# Minibinder variants against a nuclear transport factor 2 family protein

The target is a nuclear transport factor 2 family protein from the Terrabacteria group.

Target sequence: MSMKWLTKFTIPALALVALSTSGAQASNGDDESALAGVRHATAAYHDLDKAIAAHYGRLLPCFDLPGVGGMGQHYVDTSRLDATIEANRPEALVYEVEGDRLKLVAVEYIVPWTAWAPTAPPQLFGRSFFRNTTLHLWALHAWIWRPNPSGMFANYNPAVKLCPGR

Starting binder sequence: SFFEAFQGFAAESPASLKFLKYLVKNLPKNLKKMVEDGELTEEEAKEELKAMYAAYKKALETYKRLNQ

Predicted starting complex, target first:
Amino acid sequence: MSMKWLTKFTIPALALVALSTSGAQASNGDDESALAGVRHATAAYHDLDKAIAAHYGRLLPCFDLPGVGGMGQHYVDTSRLDATIEANRPEALVYEVEGDRLKLVAVEYIVPWTAWAPTAPPQLFGRSFFRNTTLHLWALHAWIWRPNPSGMFANYNPAVKLCPGR
Amino acid sequence: SFFEAFQGFAAESPASLKFLKYLVKNLPKNLKKMVEDGELTEEEAKEELKAMYAAYKKALETYKRLNQ
Repeated sequence: MSMKWLTKFTIPALALVALSTSGAQASNGDDESALAGVRHATAAYHDLDKAIAAHYGRLLPCFDLPGVGGMGQHYVDTSRLDATIEANRPEALVYEVEGDRLKLVAVEYIVPWTAWAPTAPPQLFGRSFFRNTTLHLWALHAWIWRPNPSGMFANYNPAVKLCPGR
Repeated sequence: SFFEAFQGFAAESPASLKFLKYLVKNLPKNLKKMVEDGELTEEEAKEELKAMYAAYKKALETYKRLNQ
């Protein structure tokens, strides 16, 4: 009952994923080197207090898609919601929710539609960002802290626990 | 709807309220483009606009109460 609004967010996200080519490829050697750098740059944020001190604030509900996988709770540096893309400074940190515990599972790069002048999607790690028509932003997940059977850059991860629900 | 669920969360998070304000500011332009591109009908766009404005108003009211 109390998780009703989490289900509502899940439904729109599913439609967007189904319309995009969710053919996110497994990383290759070049991606692995770049992603190792991101792991180094974000390792401190397993400690949520350090993420908050670094200006990541809780944004959006926990997201999941039952039958497909979890995503998690986002902590976003909203001062970085612009056209700038820096691999080692993701706009968002994504945490798996398990009871009262938050476990860092992914990073996310976010470019708002109105900040992005080109007609082509932003790109990073050789991947085009996903066009999120619900939130009106370009987004790319990188599952650098929880292996993802669906792919390094997929929107959902079957290995991530679904959001709290009853 | 998405915006109904988001409004409750946005009222309790300054970052989410700021993001919701961004969405409200840009929503008419973005929805018009989506209708022109065939991603939404005009009726769906009107419903989204109405829901977003309502969500923002409620989130702002709750935020003001929490900061008394």

All structures and binding effects described here are computed predictions, and experiments might show something different.

1. The N30A mutant should bind the target far less avidly than the starting design, which remains the template, the best design so far. On the binder's second helix, N30 lies against target W113 and H136 and hydrogen-bonds to the latter. With alanine there, the binder cannot be placed reliably, perhaps because a methyl group is too small to support these rings.

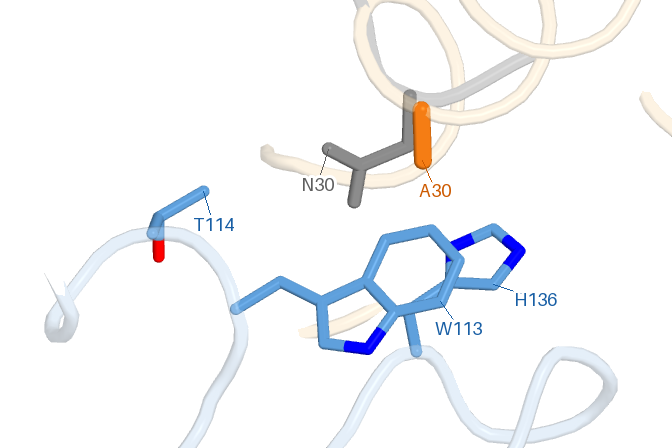
N30A overlaid on the earlier pose near target W113 and H136, with the old side chain gray, the new one orange and target residues blue. These views use one predicted model apiece and draw its polar contacts as dashes; the text counts only contacts that most of the models share.

2. The binder is altered by F9D+L27A, and its predicted grip on the target tightens greatly. In the first helix, F9 rests on the target loop from R58 to P61. Aspartate still touches L60 and P61, but adds a salt bridge to R58 and a hydrogen bond to the L60 backbone. Binder position 27 only grazes target H136 before and after. Elsewhere, binder L23 gains contact with H136, while binder S13 loses its bond to the R58 backbone. The polar pairing at D9 is the likelier source of the gain, though the substitutions are not tested separately. Both enter the template.

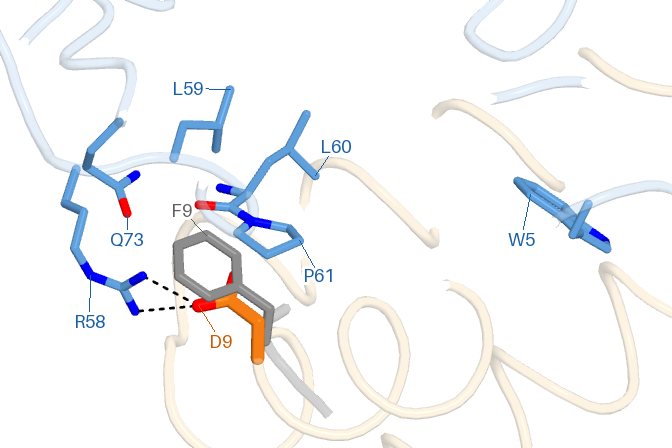
F9D beside target R58, L59, L60 and P61.

3. After F3W, the predicted affinity is higher, and the substitution is carried forward. Binder F3 leans on target W5, whereas the tryptophan merely brushes target T134, and binder L23 loses its contact with target H136. These contacts do not explain the gain.

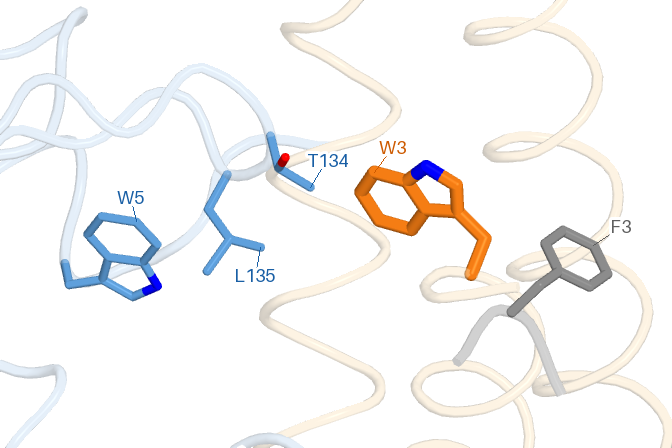
F3W with target W5, T134 and L135.

4. The N30R variant shows much poorer predicted binding and is dropped. Arginine still lies against target W113 and H136, but its hydrogen bond goes to the T133 backbone instead of H136. The binder shifts, separating its F19 from target L137 and its L31 from target H136. The long, charged side chain seems to fit only at the expense of packing elsewhere.

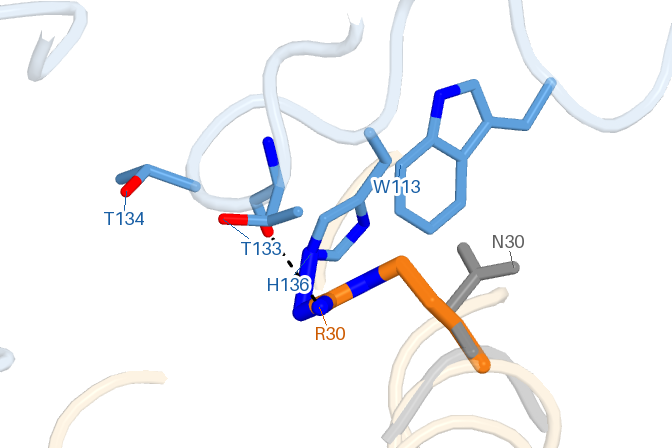
N30R among target W113, T133 and H136.

5. In terms of predicted binding, S16D+N30R is a large step backward from the template. Binder S16 normally hydrogen-bonds to the target L60 backbone, and N30 to target H136. The mutant has no dependable placement from which to read new contacts. Since N30R is very damaging alone, this says little about aspartate at position 16.

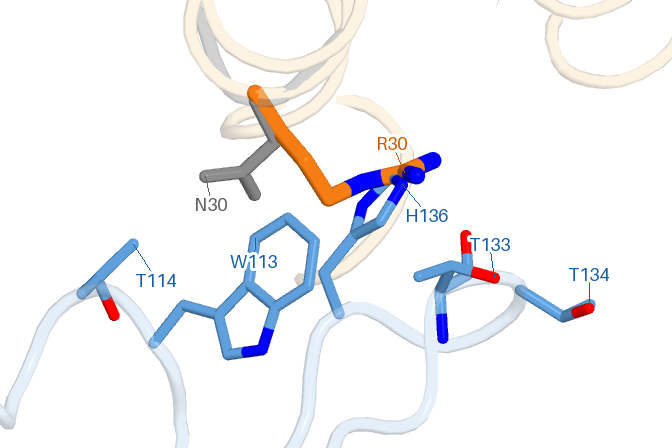
N30R from S16D+N30R, overlaid on the earlier pose near target W113, T133 and H136.

6. The L23Y mutant should bind far less avidly than the template. Binder L23 meets target L135 in a simple aliphatic contact. Tyrosine keeps it and also reaches target H136, but the binder moves and its F19 comes away from target L137. The larger ring probably wedges the second helix out of position.

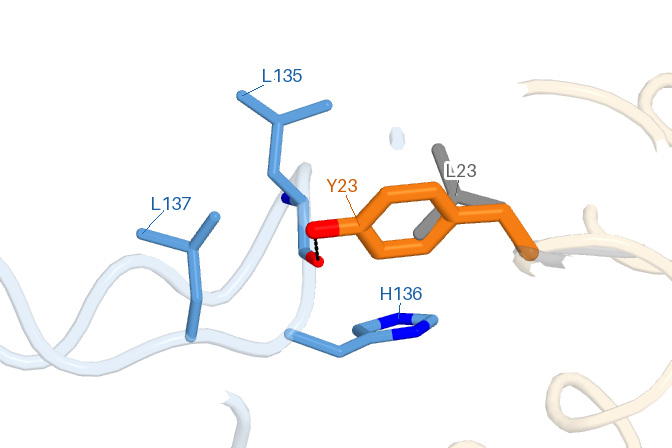
L23Y next to target L135, H136 and L137.

7. The binder is altered by S16D+E39S. Its modelled grip stays about as it was, and the template is unchanged. D16 preserves the hydrogen bond to the target L60 backbone, while at binder loop position 39 a salt bridge to target R131 becomes a hydrogen bond. Binder E12 takes over the salt bridge to target R58 from D9, and binder W3 replaces F2 against target L135. These exchanges may roughly cancel.

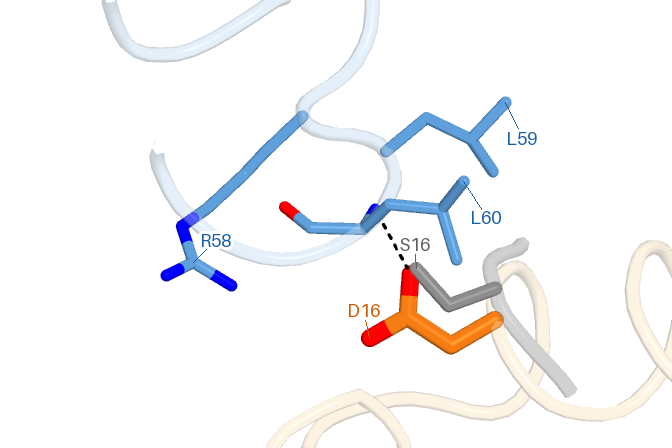
S16D beside target R58, L59 and L60.

8. After N30L, the computed affinity is about the same, so the template keeps asparagine. Leucine stays against target H136 but gives up the hydrogen bond and the contact with target W113. Taken with alanine and arginine, this suggests that a medium-sized side chain matters more here than the hydrogen bond.

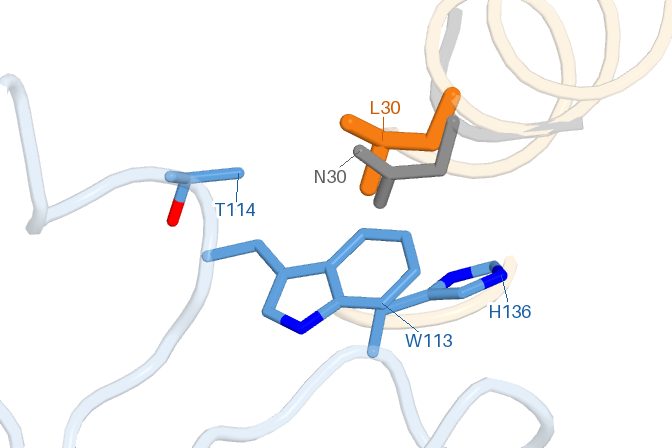
N30L with target W113, T114 and H136.

9. The F19N variant shows much poorer binding in the prediction. F19, on the binder's second helix, sits among target L59, L60 and L137. Asparagine instead bonds to the backbone of target T78 and L81 and touches S79, with the binder in a different pose. A small amide is presumably a poor partner for the leucine cluster.

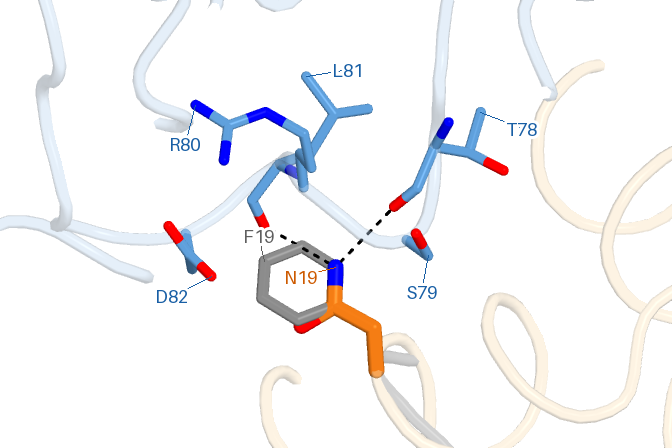
F19N near target T78, S79 and L81.

10. In terms of expected binding, S16A is a step backward from the template. Removing the hydroxyl removes the hydrogen bond to the target L60 backbone, leaving alanine only just in reach of L59. Binder D9 also loses its packing against target L60 and P61. Binder F2 and A5 pick up P61, but apparently cannot make up for the looser hold on this loop.

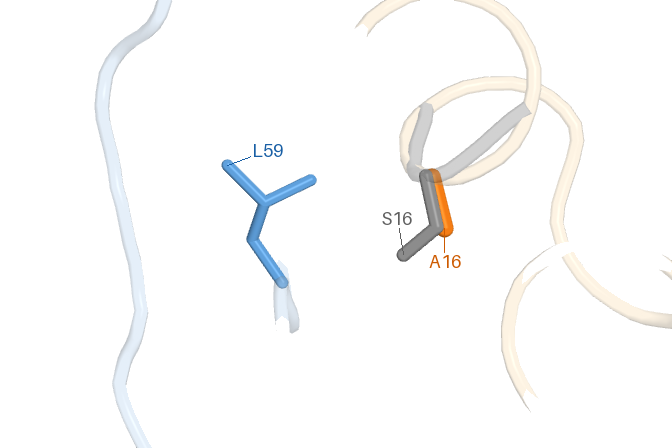
S16A beside target L59.

11. The S16I+Y22K mutant should bind far less avidly than the template. Isoleucine trades the bond to the target L60 backbone for a nonpolar contact with L59. Lysine loses the tyrosine's hydrogen bond to target T114 and finds no lasting partner. The binder shifts, and its D9 and F19 both lose packing. The result agrees with S16A, but the cost cannot be divided between the two substitutions.

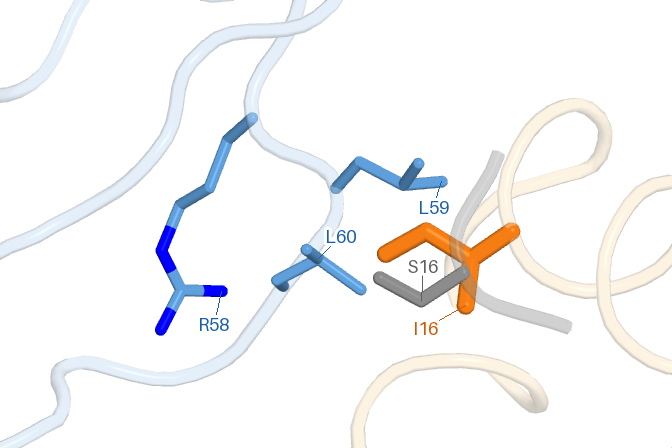
S16I with target R58, L59 and L60.

12. The binder is altered by D9Q, which loosens its predicted grip. Glutamine still bonds to the target L60 backbone and lies along L59 and L60, but being neutral it cannot form the salt bridge to R58. Binder S16 also loses its bond to L60. This suggests that the negative charge is useful, although the disturbance at S16 may contribute.

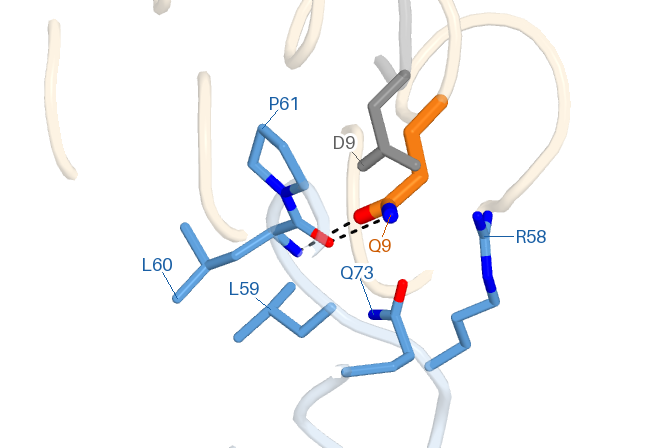
D9Q beside target R58, L59, L60 and P61.

13. After F19I, the predicted affinity is much lower. Isoleucine keeps target L59 and touches T78, but no longer reaches L60 or L137. Hydrophobicity alone appears insufficient, as a short, branched side chain does not span the leucines the way the phenyl ring does.

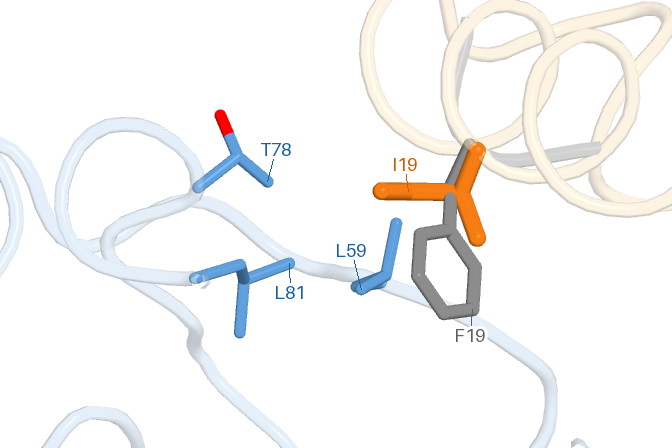
F19I with target L59, T78 and L81.

14. The A15W+F19W variant shows far poorer modelled binding. Binder position 15 only skims target R58 and L59 with either side chain, with tryptophan also brushing T78. W19 rests on target L59 and L81, giving up L60 and L137. The indole may be too bulky for this site, though A15W could share the responsibility.

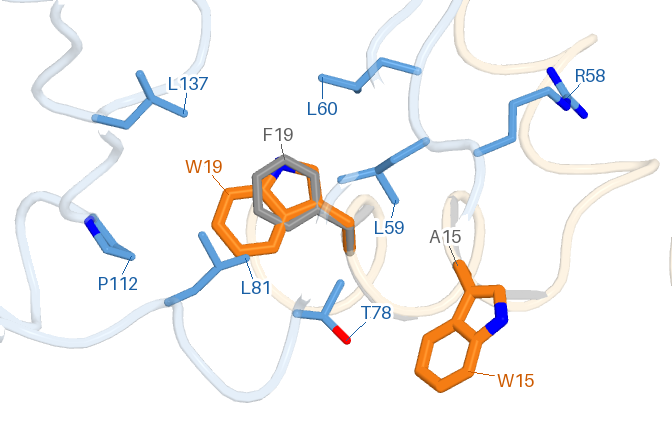
A15W+F19W among target R58, L59, L60, L81 and L137.

15. In terms of predicted binding, S13Y is an improvement, and it becomes the template. In the loop between the binder's first two helices, S13 hardly reaches target R58. Tyrosine both lies against that arginine and hydrogen-bonds to it, and binder A15 settles onto target G57. An aromatic ring suits arginine's flat, charged end, which plausibly explains the gain. Binder N30 loses its hydrogen bond to target H136, again suggesting that this bond is dispensable.

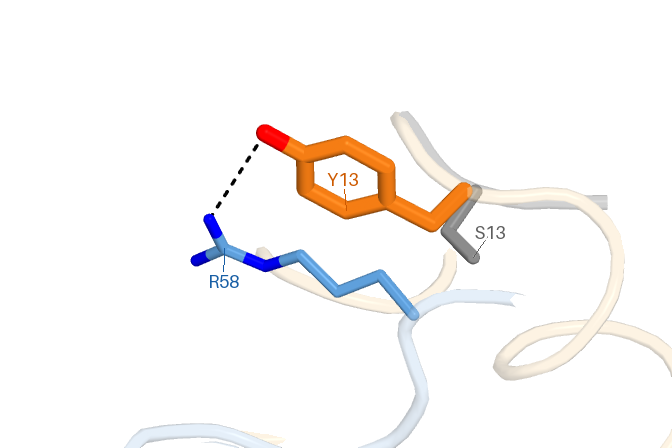
S13Y beside target R58.

16. The Y22G mutant should bind about as well as the template, and is not kept. Glycine loses the tyrosine's contact with target P112 and its bond to T114, and binder Y13 loses its bond to target R58. Meanwhile binder W3, F6 and F19 gain contacts with target T134, L135 and L60, respectively. Either Y22 contributes little or the repacking compensates.

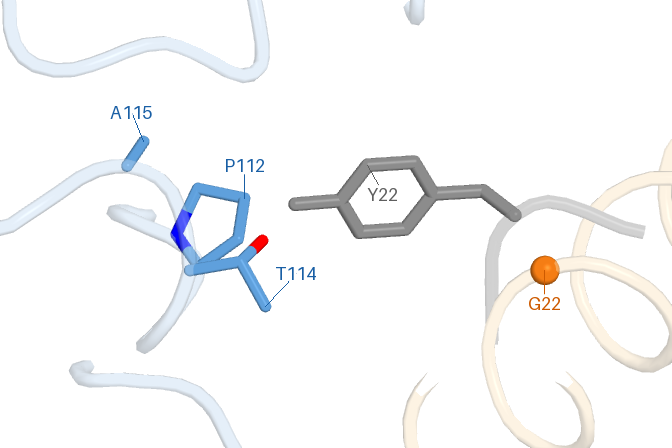
Y22G near target P112, T114 and A115.

17. The binder is altered by A5L. Its predicted grip is essentially unchanged, and the template keeps alanine. Both side chains make only glancing contact with target P61, so the added bulk on the first helix seems to find nothing useful to cover.

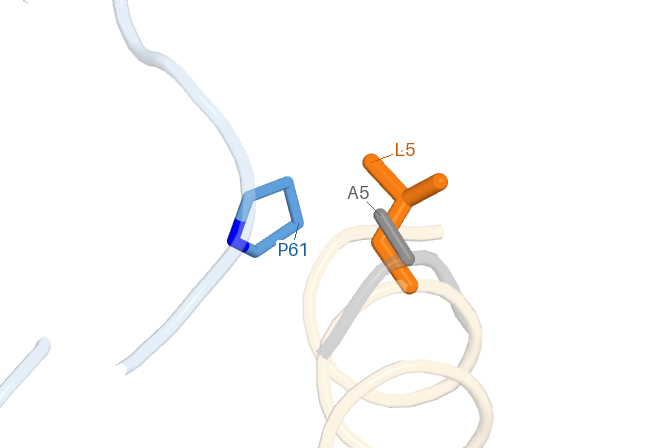
A5L beside target P61.

The best design of the series carries F3W+F9D+S13Y+L27A. It has a confidently modelled interface and is predicted to bind far better than the start.

Final binder sequence: SFWEAFQGDAAEYPASLKFLKYLVKNAPKNLKKMVEDGELTEEEAKEELKAMYAAYKKALETYKRLNQ

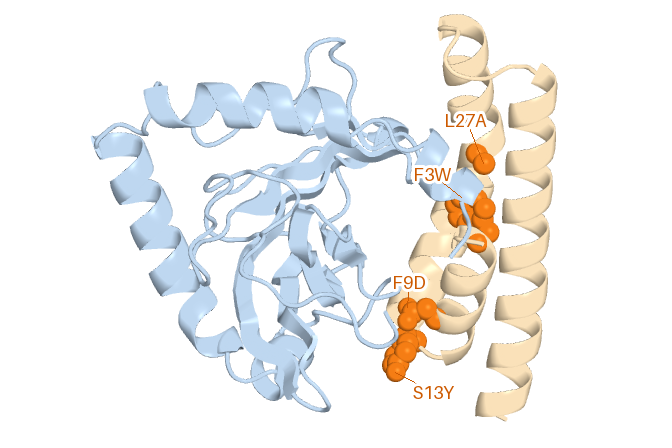
The final complex, with the target pale blue, the binder pale orange and the side chains of F3W+F9D+S13Y+L27A as orange spheres.

Along the target loop from R58 to P61, the predictions favor polar partners: an acid at binder position 9 and tyrosine at 13 to engage R58, and a side chain at 16 that can hydrogen-bond to the L60 backbone. They also prefer tryptophan at binder position 3, for no clear structural reason.

On the binder's second helix, they favor a close match in size: phenylalanine at 19 among the target's leucines, leucine at 23 against target L135, and asparagine or leucine at 30 against target H136. Binder positions 5 and 22 look more forgiving, tolerating leucine and glycine, respectively. The predictions argue against replacing F19, enlarging L23 to tyrosine, putting alanine or arginine at 30, or making position 16 nonpolar.